# Side chains at the interface of a minibinder and glutathione S-transferase

The target was a glutathione S-transferase from Gammaproteobacteria, a member of an enzyme family known for attaching glutathione to reactive compounds.

Target sequence: MITLFAFGARFGVQDLSPFVLKVDAYMRMTGIPFQVKSGFHNLKTAPKGKLPYIQDDEQLIADSTLIIQHLKQHHNANLDADLSEAEQATANLVIRALDDSFYWCLVYARWLREGSWQIVKPAFFKKMPFPLRYIAPYVARRRIRQACHNQGISRHSDAEILAMARQVLQDLSVLLGNKDYFFGDKPSTLDATVFGFLAQIIISELKTAVTPIAQEFPNLVSFCQRVQEQYYSE

Starting 75-residue minibinder: SKEKRKKLIKKLKKIFKEITDDDDYNEEKVEEMVKIVIELPEDEDDSDELFEVLQKIFPYFAKDHEDNSFFPNFI

The two are predicted to dock like this:
């Protein structure tokens, strides 16, 4: 039995993290059985201090890329089995761009843009017990600001960041074209990855400045809704 | 203003020291602390000093809280 350690379902999405959602979607697309343990407390036992990680019998595997590699090798759960070498290379490069660059555009848009912060602050902190609900928002946002600065994304202007986000979405739209999934009629790792990020923009109740940008690309909206309906309808 | 902000940070440090020095829980002092936090601007300027103080305050109150690990390793 595989256990996925997650933040939890909230705001209309199965998880707050695009990386957790990527792994959750991947496993649903393969059809392997798994259970989910949700909660921010999962960070205390996380092997790399981040979510997701999985437990597979006695073994802990952390990081969404390494988790998927593990599933391919040990559970006959390879969504990429029918991809050509060129297709796999393209998928790997796009996944890196999403995981390592586009992600930070979304963190900025959600947490650091002032308009979004006014929505995010009560959504995440209003229910914390007194006095934490008055202290935690400032410490959390400051740590996120430091992370974005150290990574580099927040050193750009707002307009530059939104333009970077638009370019990624435009490229994804071109790559998807009129297909149901990025490489044809069946989903692959790239589809799980793209869904993990697009659900946070398109499905999530937490709308940001990137949401209307994503809506300029109807095939991406349709893709995201199709995956949500097929794998997350209950 | 920067002058008002510095005064509020000094007051915040003082009340937190009083809270930690007291063996007994004092809700009135904690409420006074929260009022100071609410008055502080969310501007990013001079935030390192405020952040340093709040980083000490947060774990003091979070140590008995179930979600004391909630902090932004959020991805």

The site on the target included a hydrophobic loop, M128 to P131, and the following helix, which ran through L132, I135 and Y138 to R142 and R143. Nearby lay the target's Y103 to W111 segment and its F40 to K44 segment.

Nothing was measured at the bench: all structures and effects on binding were predictions. Each variant was compared with the parent sequence, meaning the best design up to that point. Substitutions always refer to the binder, and residues numbered above 75 always belong to the target.

## The binder's helices along the hydrophobic loop and helix

The first variant combined D43Q, L54F and F61A, and was computed to be strongly unfavorable. In the parent sequence, L54 rested against Y138 and F61 covered P131 and L132, while D43 only grazed R142. The variant could not be placed reliably on the target. Removing the F61 ring may have uncovered hydrophobic surface, but that effect could not be separated from the others.

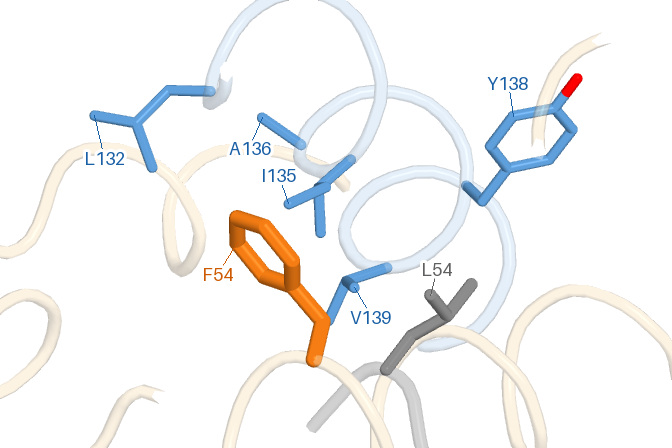
L54F overlaid on the parent's pose near target I135, Y138 and V139, with the old side chain gray, the new one orange and target residues blue. Throughout, dashed lines are the polar contacts of just the one model drawn; the description keeps to bonds found in a majority of the models.

E42D, F61M and F74Y together were also computed to be strongly unfavorable. Binder E42 had formed a salt bridge with K121 and a hydrogen bond to W117, and binder F74 had touched target L16 and W111. Aspartate shortened the acid's reach, methionine replaced a flat ring, and tyrosine added a polar hydroxyl. Without a dependable pose, each remained only a possible cause.

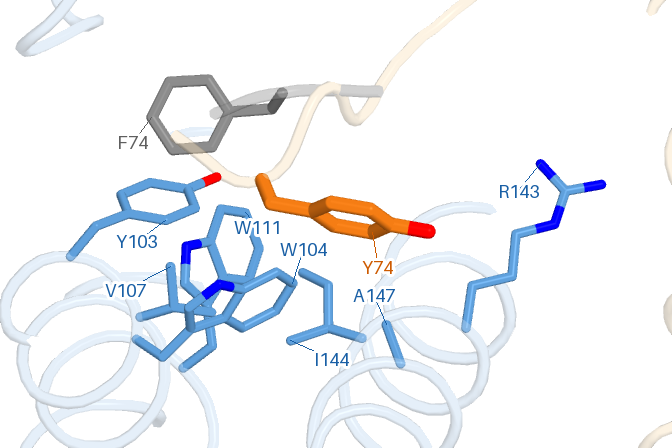
F74Y with target Y103, W104, V107, W111 and I144.

For Y25F, M33K and F58M, the computed effect was again very unfavorable. Binder Y25 had only brushed F130, but M33 had leaned on P131 and F58 had sat among L132, I135 and A136. No trustworthy arrangement emerged. A charge beside the nonpolar loop and the loss of a well-surrounded ring were both plausible costs.

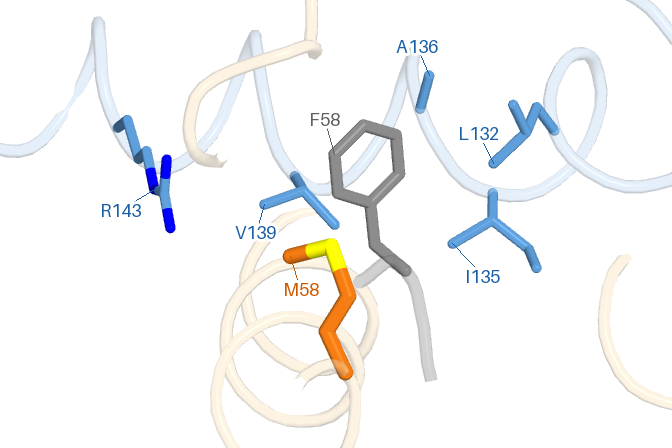
F58M overlaid on the parent's pose beside target L132, I135 and A136.

Pairing V37I with D43F was computed to be neutral, so the parent sequence stayed. Binder I37 skimmed Y134 and I135, F43 found no lasting partner, and F71 lost its contact with A140. The added hydrophobic bulk apparently lay too far toward the edge to help.

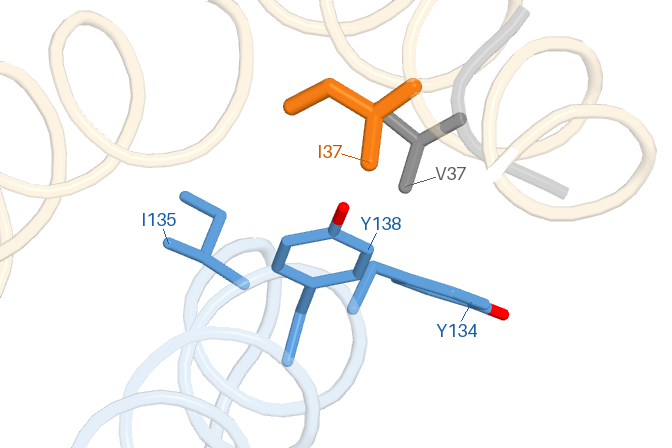
V37I beside target Y134, I135 and Y138.

## The binder's fourth helix and tail

A variant carrying F71P and I75R was computed to be highly unfavorable. Binder F71 had lain across A136, V139, A140 and R143, and I75 against target K50. The new pose was uncertain. Proline could have distorted the short helix as well as removing a ring, and arginine could have been repelled by the target's lysine.

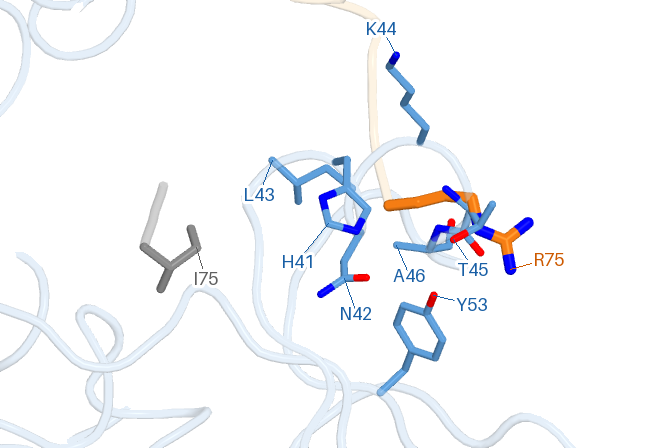
I75R overlaid on the parent's pose, with target H41, L43, K44 and Y53.

F51L, F70I and I75K likewise gave a strongly unfavorable computed result, with no reliable placement. Binder F51 had contacted V139, R142 and R143, while F70 had touched target F40 and F125. Shrinking both aromatic side chains may have loosened two patches at once, and position 75 again carried a positive charge.

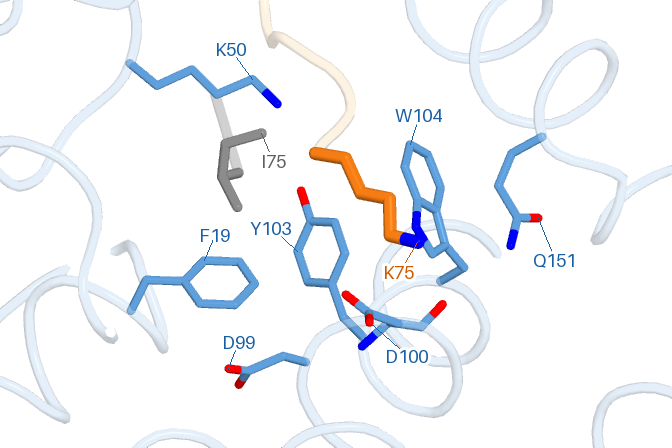
I75K overlaid on the parent's pose, with target K50, D99, D100 and Y103.

Next came L54Q with F61M and F74Y, computed to be strongly unfavorable. Glutamine put a polar amide where binder L54 had met the Y138 ring, although no credible pose showed the consequence. The other two substitutions had already appeared together in an unfavorable variant, which cast suspicion on them without isolating either.

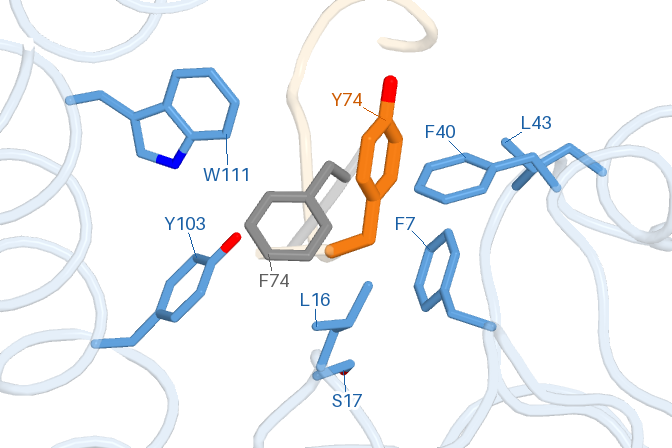
F74Y among target F7, L16, F40, Y103 and W111.

The combination of V30T, F70Y and I75L was computed to be favorable and became the parent sequence. Binder T30 kept valine's contacts with F130 and P131, but the pose shifted. Y70 now lay along target F40, H41, L43 and K44, and residue 75 left target K50 for V107 and I144. The unchanged binder D67 gained contact with target G39 and hydrogen bonds to the backbone of target F40 and H41. Tyrosine plausibly suited its partly polar surroundings, and leucine its nonpolar ones, though the credit belonged to the whole set.

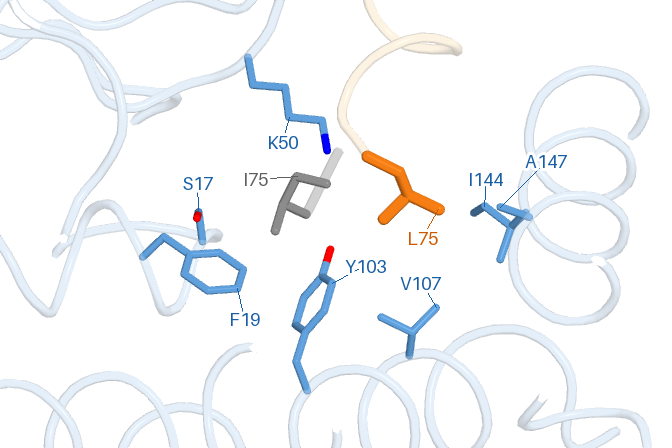
I75L with target K50, Y103, V107 and I144.

On this new parent, Y25K, N26P and F74I were computed to be unfavorable. Binder K25 and P26 made no persistent target contact. F74 had touched target F7, F40, W111 and I144; in a shifted pose, I74 kept the first two, added target L16 and F124, and made a backbone hydrogen bond to Y103. Binder Q55 lost its hydrogen bond to R143, and I57 its contact with I135. Those losses may have outweighed the gains.

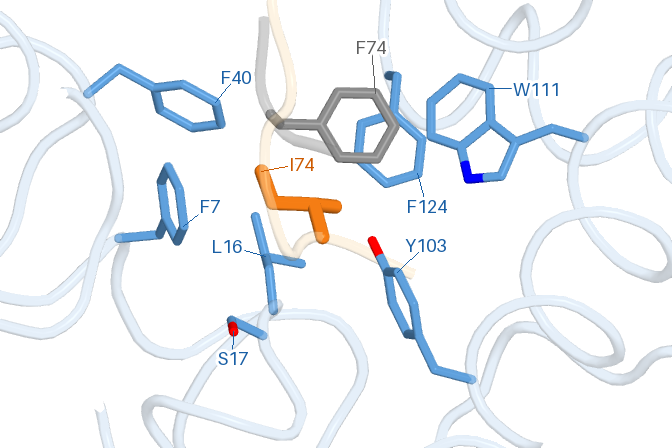
F74I near target F7, L16, F40 and Y103, with the old binder overlaid on the new pose.

Combining the reversion Y70F with L75Y was unfavorable in the computation. Binder F70 returned to target F40 and F125, while Y75 met Y103 and V107. Binder E66 lost contact with target H41, and D67 its hydrogen bond to the target's F40 backbone. This suggested that the Y70 hydroxyl helped position the helix, but the larger terminal residue could also have moved it.

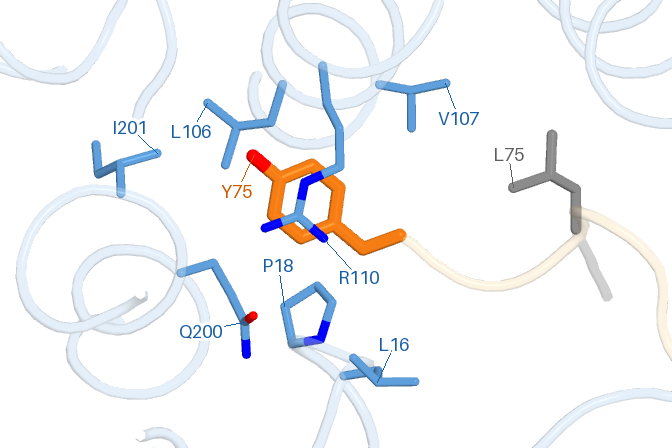
L75Y near target L16, L106, V107 and R110, with the old binder overlaid on the new pose.

S47W, Q55Y and F74I were computed to be strongly unfavorable, and left the pose unresolved. Binder S47 had sat at the fringe of R142, and Q55 had hydrogen-bonded to R143. Bulky rings may have fitted poorly beside these arginines, and the contribution of the smaller residue at 74 was unknown.

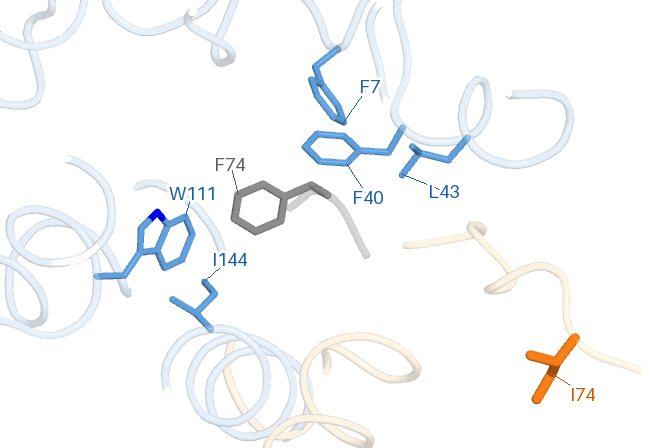
F74I overlaid on the parent's pose among target F7, F40, W111 and I144.

With A62L and L75Y, the computed change was unfavorable. Binder L62 touched L132, just as alanine had. Y75 exchanged leucine's contacts with V107 and I144 for contact with A147 and a backbone hydrogen bond to Y103. Binder E66 and D67 again lost contacts around target F40 and H41, this time with Y70 present, which pointed toward the shared L75Y as a cause.

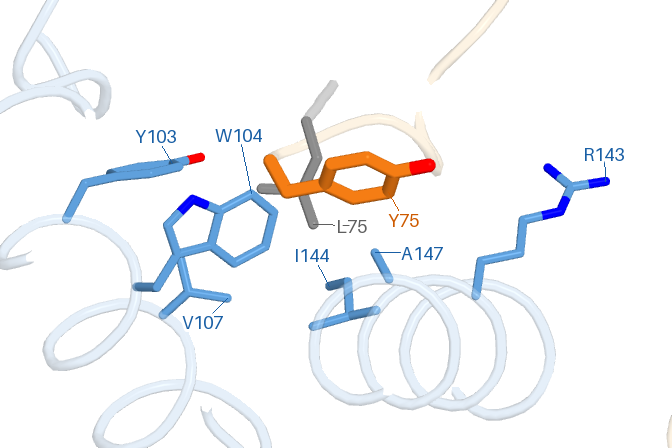
L75Y beside target Y103, V107, I144 and A147.

## The target's Y138 helix and F40 patch

The pair L54V and D67Q was computed to be unfavorable. Binder V54 still reached Y138 but no longer I135. Q67 made no stable contact, whereas aspartate had hydrogen-bonded to target F40 and H41. A short carboxylate accepts backbone hydrogen bonds well, and the longer, neutral glutamine may have missed that geometry, although either substitution could have been responsible.

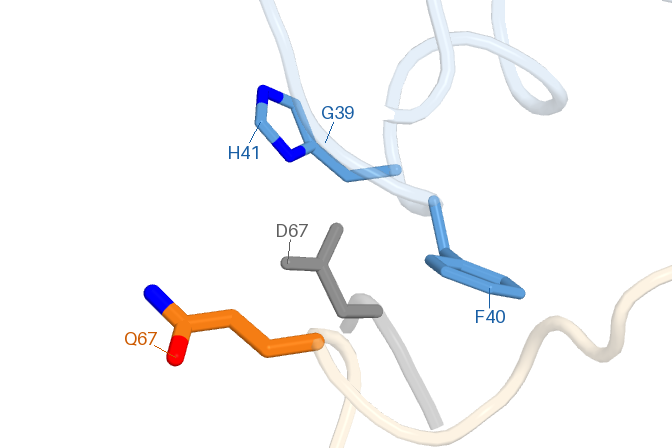
D67Q beside target G39, F40 and H41.

E52D, F71I and P72V made essentially no computed difference and were not kept. Binder position 52 had no regular partner in either form. I71 retained target F40, F125 and M128 while giving up W111 and F124, and V72 kept V139 and A140 while trading R143 for A136. Enough nonpolar contact apparently survived.

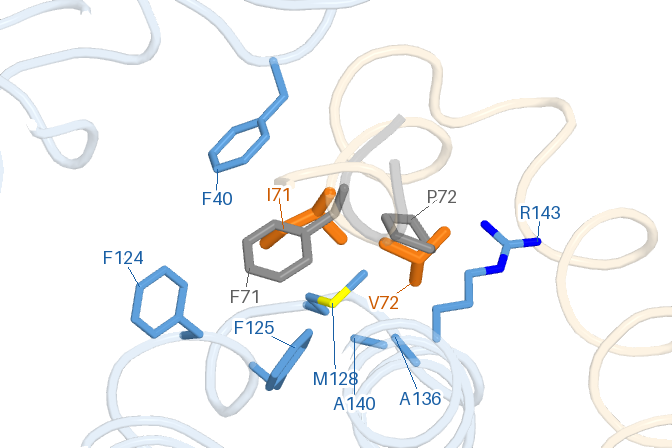
F71I and P72V among target F40, F125, M128, A136 and A140.

A neutral computed outcome also followed E42Q, D46E and F58L, leaving the parent sequence in place. Binder L58 stayed on I135 and A136 and swapped L132 for V139, while E46 remained marginal to R142. Q42 lost the links to K121 and W117, and binder D67 lost its hydrogen bonds to the target backbone. The contacts did not explain why these losses were tolerated.

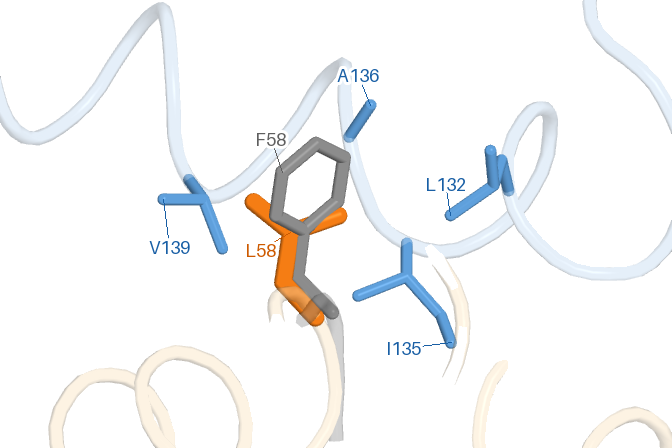
F58L against target L132, I135, A136 and V139.

L54Y together with F74I was computed to be favorable, and both were carried forward. Binder Y54 kept leucine's partners, I135 and Y138, while I74 held target F40 and W111 but released target F7 and I144. Binder L75 gained W104, and D67 packed against target H41 instead of G39. Tyrosine may have offered the helix a broader face, or isoleucine may have let the tail settle. F74I had also occurred in unfavorable variants, so it could not be called beneficial by itself.

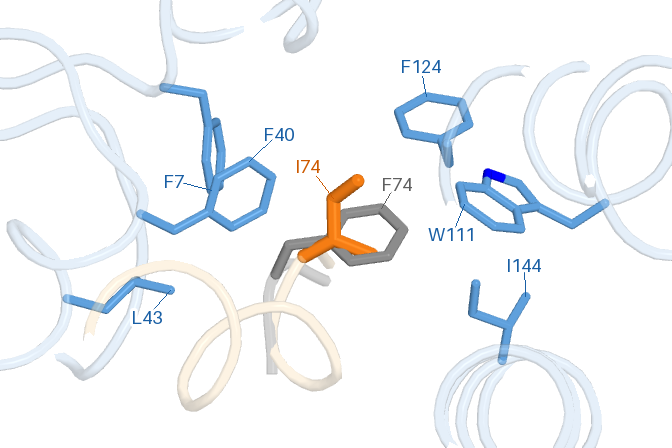
F74I with target F7, F40, W111, F124 and I144.

## Either side of the target's hydrophobic loop

Against the updated parent, P41V, N68Q and F71I were computed to be unfavorable. Binder V41 gained Y138, and residue 68 moved from M128 and L132 to P129. As the pose shifted, I71 lay on V139 and A140, leaving P72 to meet target F40, W111 and F125. The salt bridge from binder E42 to K121 also disappeared. Since F71I had been tolerated earlier, the accompanying substitutions or the changed parent probably mattered.

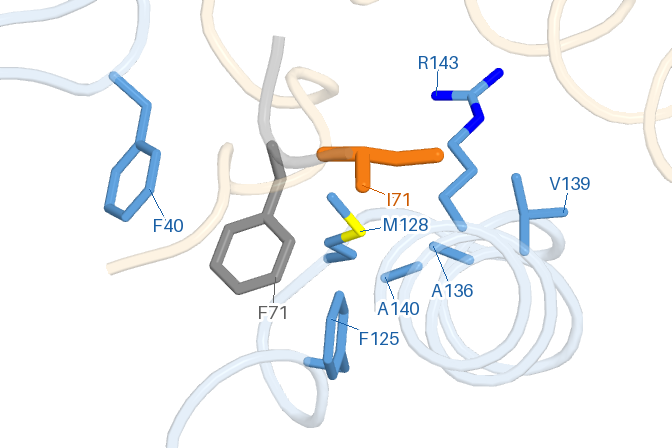
F71I with target F40, F125, M128, V139 and A140.

For V34S and E44R, the computed effect was unfavorable. Binder S34 touched F130 and P131, where valine had spanned F130 and Y134, and R44 gained a backbone hydrogen bond to Y138. Binder T30 and E31 lost their hold on the target loop as V37 and I38 moved onto it. A small polar residue may have supported this hydrophobic face less well, though the charge reversal was not tested separately.

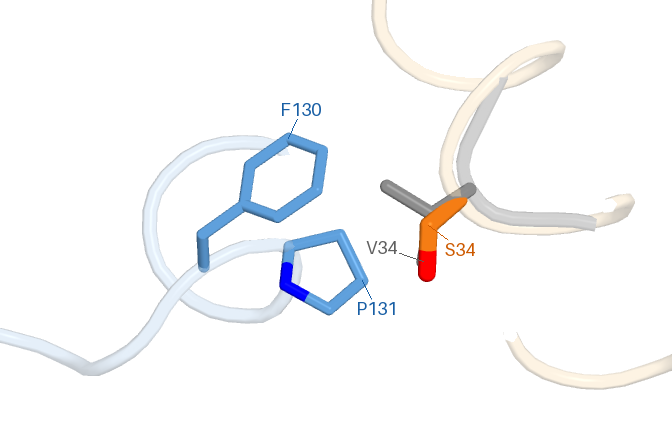
V34S beside target F130 and P131, with the old binder overlaid on the new pose.

## The interface as a whole

The best design carried V30T, L54Y, F70Y, F74I and I75L. It was computed to be far more favorable than the start, with a confidently predicted interface.

Final sequence: SKEKRKKLIKKLKKIFKEITDDDDYNEEKTEEMVKIVIELPEDEDDSDELFEVYQKIFPYFAKDHEDNSYFPNIL

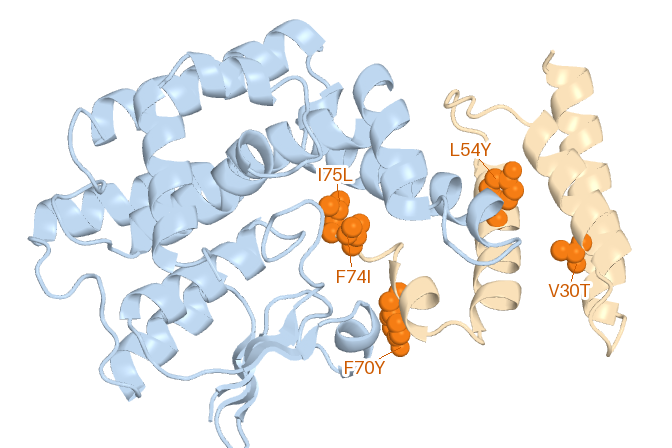
The final complex, with the target pale blue, the binder pale orange and side chains that differed from the start shown as orange spheres.

The predictions favored a broad hydrophobic face over the target's F130 to V139 stretch, supplied by binder M33, V34, F51, Y54, F58 and F61. Polar binder residues bordered it, with E42 at K121, D46 and D48 at R142, and Q55 at R143. Toward the tail, they favored Y70 and D67 along the target's F40 to K44 segment, a nonpolar residue at 71 against target F40 and F125, and aliphatic I74 and L75 near W111 and V107. The polar links of binder E42 and the backbone bonds made by D67 were dispensable in one combination.

The predictions disfavored variants that put a positive charge or tyrosine at binder position 75, proline at 71, valine or glutamine at 54, or a polar residue at 33 or 34, as well as those that removed the ring at 51 or 61. Because every variant changed more than one residue, these preferences applied most securely to the combinations tried.